User: A tryptophan on a target helix marks this site on the tRNA N6-adenosine threonylcarbamoyltransferase from Entomospira.

The target sequence: MIVLGIETSCDECAVAILDGDSFVARIVASQVKDHQVYGGVAPEVASRLHIEQISTTVDQAFKQANLLPKDIDLVAYTNRPGLMGSLLVGATFAKNFAWALKKPFVAVNHLLAHILVARYVHKNLQFPFLGIVASGGHTTLMLIRGYKEDDVQILGATMDDAIGECYDKVAKAYGLNYPGGPEVDHLAKQGASKAFNFPQPKLNRRFAGQYDLSYSGLKNAVINQRHQFRREGFDDSLVNIMAGFQYAAIEQLIRTIDRAAHDFKINQVVIGGGVAANSYLRQCMKEKSHLNFFDLPLSLCGDNGEMIAYYGKELYFAQDKQGDSLTVGVMPRVNLFRYQRV

The starting minibinder: SRVIAAVSWGLRFVVAIGYEFESDEVLELINEFLEELGEIVEGSDKEDDDVVIKKVKKLLRKLAKKLMKLLGGEDAKKVEEIAKQYLKKIQ

In silico complex, binder last:
Amino acid sequence: MIVLGIETSCDECAVAILDGDSFVARIVASQVKDHQVYGGVAPEVASRLHIEQISTTVDQAFKQANLLPKDIDLVAYTNRPGLMGSLLVGATFAKNFAWALKKPFVAVNHLLAHILVARYVHKNLQFPFLGIVASGGHTTLMLIRGYKEDDVQILGATMDDAIGECYDKVAKAYGLNYPGGPEVDHLAKQGASKAFNFPQPKLNRRFAGQYDLSYSGLKNAVINQRHQFRREGFDDSLVNIMAGFQYAAIEQLIRTIDRAAHDFKINQVVIGGGVAANSYLRQCMKEKSHLNFFDLPLSLCGDNGEMIAYYGKELYFAQDKQGDSLTVGVMPRVNLFRYQRV
Amino acid sequence: SRVIAAVSWGLRFVVAIGYEFESDEVLELINEFLEELGEIVEGSDKEDDDVVIKKVKKLLRKLAKKLMKLLGGEDAKKVEEIAKQYLKKIQ
């Protein structure tokens, strides 16, 4: 079975082709800026350029795979969550492409794809397991019992900033390059994690569940430390500030994972999204002897077409080899079922 | 085919609207259009191409009218201009 996967939920157009159990094409293209039209280009022109970029990216994928469009058996694309315009580009291309070829298509949940691609990498990963999406847009802990959305429950999420957003804002405040995560991690390796004791959140249990997280307070504390850093003339404290920040950010996530693993008696853990590439997080998770961390290769941590192709294939089979209707729309926001403890 | 081309232009119109006007109300109208377009396509094998193409044009005009009523003012003028451009493409 040959599957075309299309990811356009945010800044990138990512395409992959899965042939059986092998990825035979992988193309990632930066999209034309969604909110910064090129030198005053009208939104209609920007939308046309975005459609042309996805067409070119798909053509490159077929050339890389040495396949023809007619060879595809299934088209998988992200319809949720994401930026409305970007989702519409991917959805309209995928539907039109599949319909012209008389092939089925499946609309895929981006958050679940980040997690469920772990079963492609780790054939021994069994349901149920804990899945965490940790990215610039999401910080969400999920209980995963299968491929369908009905098999997934949210245990907790950030109440404010996503962890990747927190990294980027801290990096920006300290004059580091975007994306901030890799630069913060690089500096943190040179510092002492306990040189600064940045706060853990004090969540109001009236409004926060046991597995909810919060990063805006930590962000503010670390940014406020910059004012002291400048006043006191500390030139070498940058690496120690970044180490303390990263320790506090990652420790909150790991404690939340640990609590859920204990409470649900599930030791299998998957972390997806761009923050899953963080070397400190990966090291800390591997050192937890009571957890079984099913790590993703770095190439699968960020947004990619492979996770969409794989998850779309598995979802198609979970739907008894039925594609989705042409009536399916896009959803910039998603509501997954929250777990309610009895 | 002419039907595939007409549907493609209808989908492109929706993308252009989504880029121009990002709101929950606009998204609801877009998803309604996508639903009705899907129904037209699912029935298209049983109909003459000219009939299907007229249905796509009518649906596009319907969406444009709803968007113009929702948005008003200068935004309604933009919708009208965009719709005219895309309707010209549908043959």

How are its variants compared?

Model: Each carries substitutions in the binder and is compared with the incumbent, the best design so far. All structures and binding effects are computed, not measured.

User: What does E35Q/E42H do?

Model: On binder helix 2, E35 rests against target T327 and E42 hydrogen-bonds to target S325. The variant scores below the start and is dropped. Q35 keeps its contact, but H42 has no steady partner. The missing hydrogen bond may be responsible, though contacts also shift elsewhere.

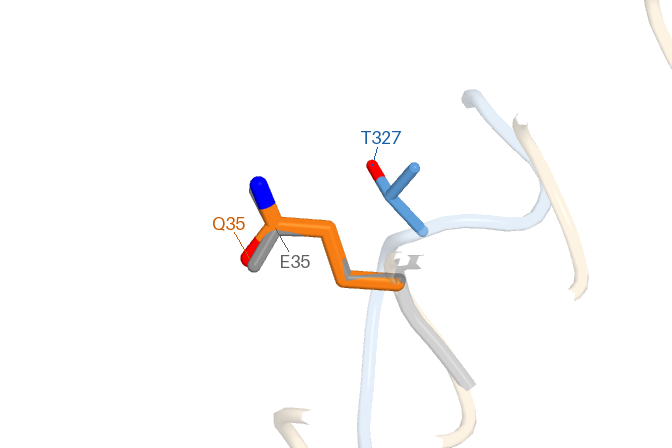
E35Q beside target T327, with the old side chain gray, the new one orange and target residues blue. Each close-up shows one of several predicted models, with close polar atoms joined by dashes; the text follows the consensus of the predictions, so the two can differ.

User: And E35K/E81R?

Model: E35 touches target T327, while E81, on helix 4, has no stable target contact. Predicted affinity rises, making this the incumbent. K35 still meets T327 and R81 has no steady partner here, so the contacts don't explain the gain.

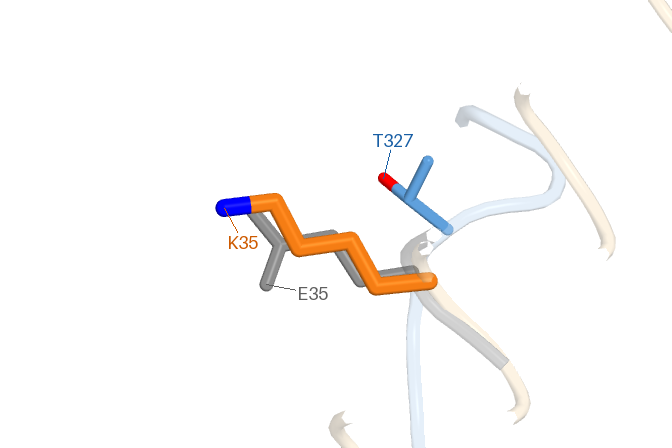
E35K beside target T327.

User: What about Y19W?

Model: Y19, on helix 1, lies against target S47, H50, G85 and V89 and hydrogen-bonds to H50. The variant scores about level, so tyrosine stays. W19 retains only the packing with H50 and G85, suggesting that a large aromatic ring can serve without the hydrogen bond.

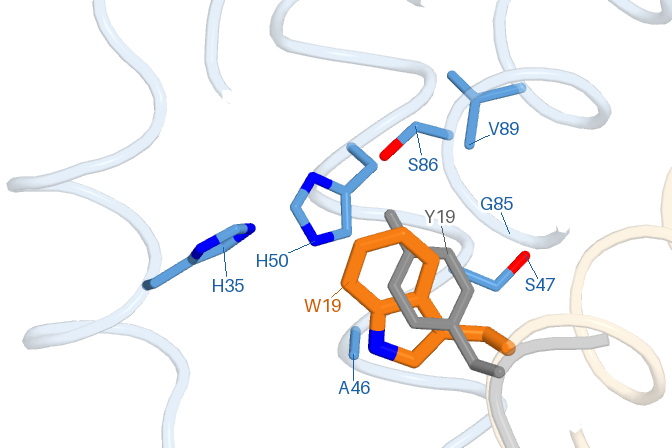
Y19W among target residues including S47, H50, G85 and V89.

User: How does V14M/Y19S/E22V fare?

Model: V14, on helix 1, grazes target L88 and T92, Y19 sits by target H50, and loop residue E22 leans on target M84. The variant scores far below the incumbent and is discarded. It cannot be placed reliably on the target. Losing the ring is a plausible cause, but the other substitutions may contribute.

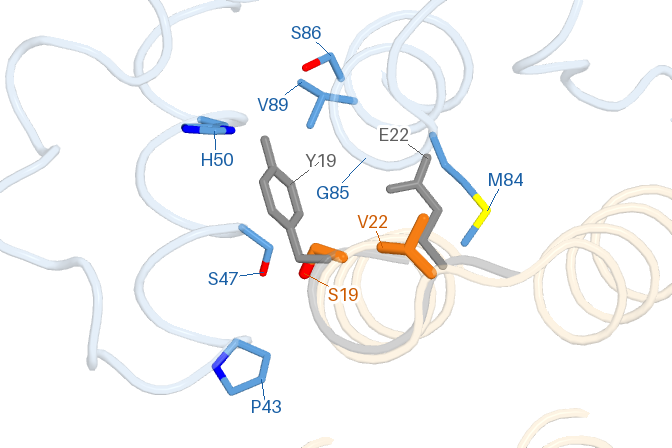
Y19S and E22V laid onto the earlier design's pose, near target H50, M84, G85 and V89.

User: What happens with E20Q?

Model: E20, on helix 1, contacts target P43. Predicted binding is essentially unchanged, and the incumbent stands. Q20 only brushes target P43 and E44, so the negative charge seems dispensable.

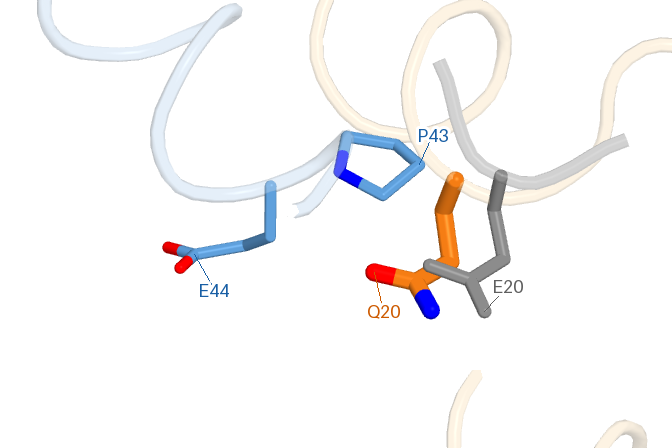
E20Q beside target P43 and E44.

User: And V14T?

Model: V14 makes only glancing contact with target L88 and T92. The substitution is predicted to strengthen binding and is kept. T14 touches them just as lightly, but binder L11 gains a backbone hydrogen bond to T92. Threonine, similar in size but polar, may help indirectly by letting the helix settle differently.

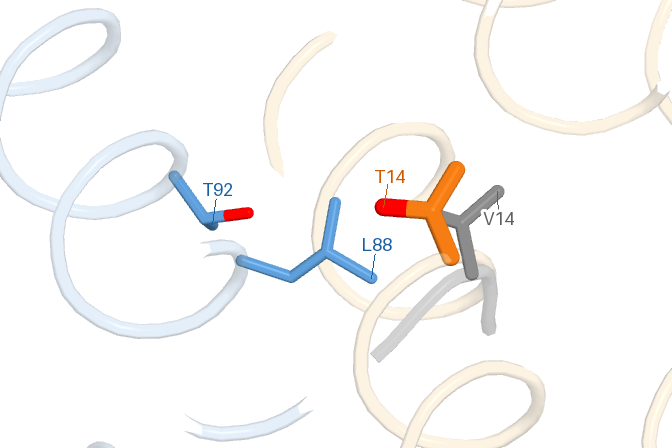
V14T beside target L88 and T92.

User: What does I4M do?

Model: I4, early in helix 1, sits against the target's tryptophan, W99, and neighbouring A100. This variant is superior by the score and becomes the incumbent. M4 has the same partners, and its flexible side chain may fit the broad ring better than branched isoleucine does.

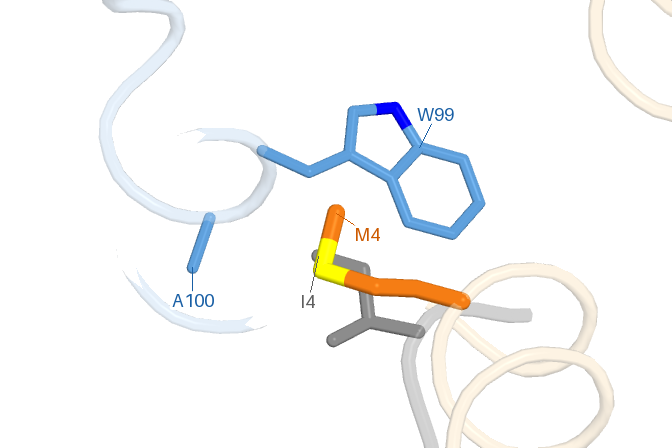
I4M beside target W99 and A100.

User: How about I30L/V41R?

Model: On helix 2, I30 contacts target L88, and V41 contacts target W99 and L326. The predicted loss is large, and neither substitution is kept. L30 scarcely reaches L88, while R41 still meets both partners. Looser packing, a bulky charge beside hydrophobic residues, or both could be responsible.

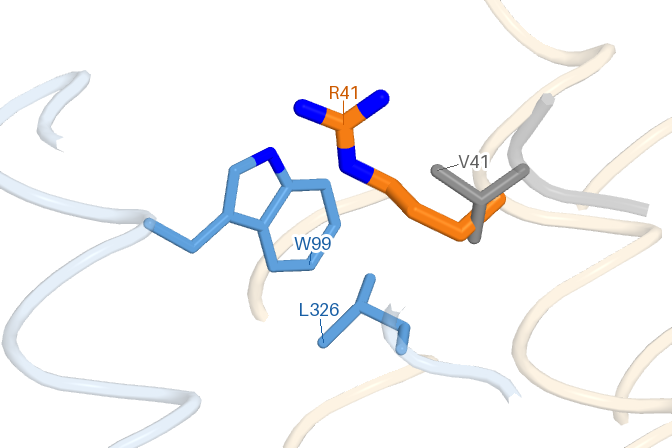
V41R beside target W99 and L326.

User: And G38N?

Model: G38, on helix 2, skims target L326 and T327. Predicted affinity falls, so glycine stays. N38 presses against both, but two hydrogen bonds disappear: binder L11 to target T92, and binder N31 to the backbone of target V330. The added bulk may nudge the binder out of position.

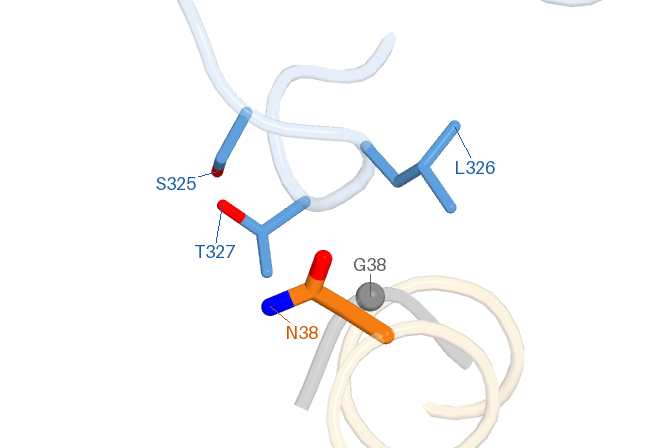
G38N beside target S325, L326 and T327.

User: What comes of Y19L/N31M?

Model: Y19 nestles against target H50, G85 and V89, while N31, on helix 2, touches target G329 and hydrogen-bonds to the V330 backbone. The variant is far inferior by the score and is set aside. No dependable binding arrangement emerges. It removes both a ring and a hydrogen-bonding amide, and either could matter.

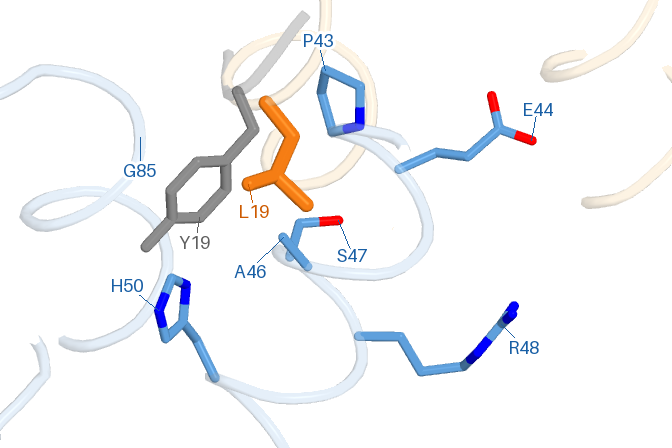
Y19L laid onto the earlier design's pose, near target P43, S47, H50 and G85.

User: And V3L/N31Y?

Model: V3, on helix 1, lightly touches target W99, and N31 engages target G329 and V330. The pair is predicted to weaken binding greatly, so the incumbent stands. Again the binder's placement is uncertain. Two large losses involving N31 suggest that its small amide matters, though neither isolates it.

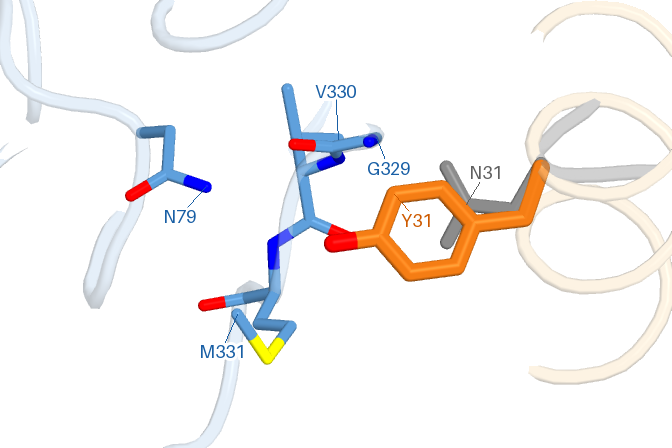
N31Y laid onto the earlier design's pose, near target N79, G329, V330 and M331.

User: What about E20K/L27V/V41A?

Model: E20 meets target P43. On helix 2, L27 meets target M84, V330 and P332, and V41 meets target W99 and L326. The variant scores above the incumbent, and all three substitutions carry forward. K20 keeps P43, V27 keeps M84 and P332, and A41 keeps W99. Binder T14 and V26 now pack against target L88 and M84 respectively, and binder E42 hydrogen-bonds to the target's L326 backbone, although binder V15 loses target T92. Smaller side chains may let helix 2 sit closer, but no single substitution can take the credit.

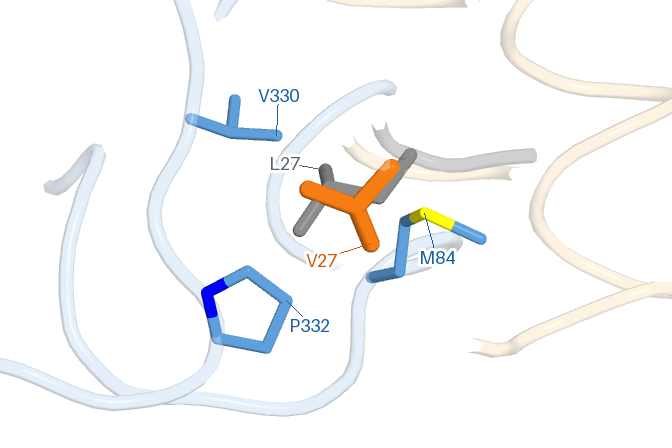
L27V beside target M84, V330 and P332.

User: How does L11Q compare?

Model: L11, on helix 1, rests on target T92 and K95, with a backbone hydrogen bond to T92. Predicted affinity holds about steady, and leucine stays. Q11 still touches T92 and hydrogen-bonds to target N96, which may offset the interactions it gives up.

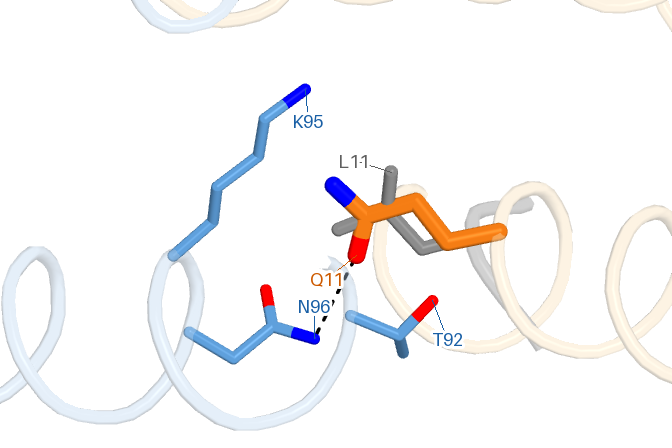
L11Q beside target T92, K95 and N96.

User: And K20V?

Model: K20 lies against target P43. The variant roughly ties with the incumbent and is not adopted. V20 makes the same contact, consistent with a position that cares little about charge.

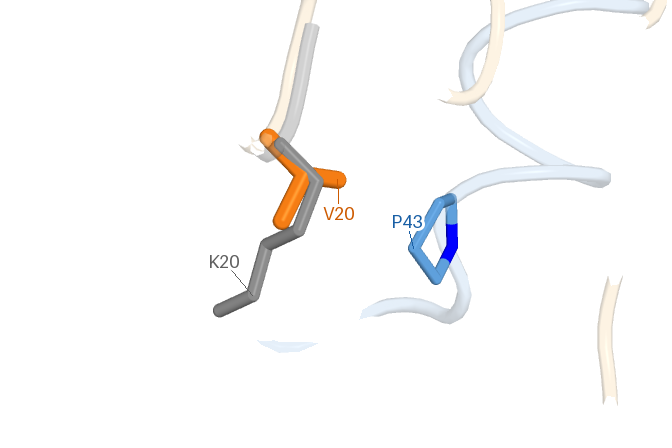
K20V beside target P43.

User: Which design is best overall?

Model: The one carrying I4M/V14T/E20K/L27V/E35K/V41A/E81R, which scores far above the start and has a confidently predicted interface.

Its sequence: SRVMAAVSWGLRFTVAIGYKFESDEVVELINEFLKELGEIAEGSDKEDDDVVIKKVKKLLRKLAKKLMKLLGGEDAKKVERIAKQYLKKIQ

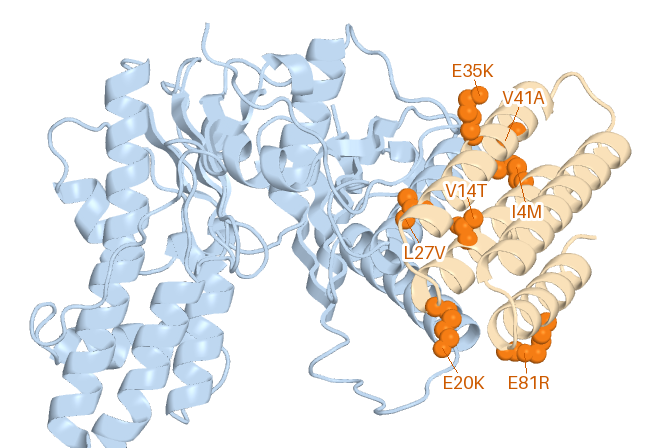
The final complex, with the target pale blue, the binder pale orange and side chains that differ from the start as orange spheres.

User: What does this target want from a binder?

Model: The predictions favor largely hydrophobic packing from two helices. Binder M4, V7 and A41 gather around target W99, with methionine preferred over isoleucine at position 4. Binder T14, V15, V26, V27 and I30 cover the target's M84, L88 and V89 patch, with threonine preferred over valine at 14. An aromatic ring at binder position 19 appears to suit target H50 and G85.

Polar contacts surround this core in the final model. Binder S8, E22, N31 and E42 hydrogen-bond to target N96, M84, V330 and S325 respectively, while binder D24 and R81 form salt bridges with target R333 and E44. Binder position 20 tolerates varied side chains, and 11 accepts leucine or glutamine.

The predictions favor glycine over asparagine at binder position 38. Less certainly, since these substitutions come in combinations, they argue against removing the ring at 19, replacing N31 or E42, or pairing leucine at 30 with arginine at 41.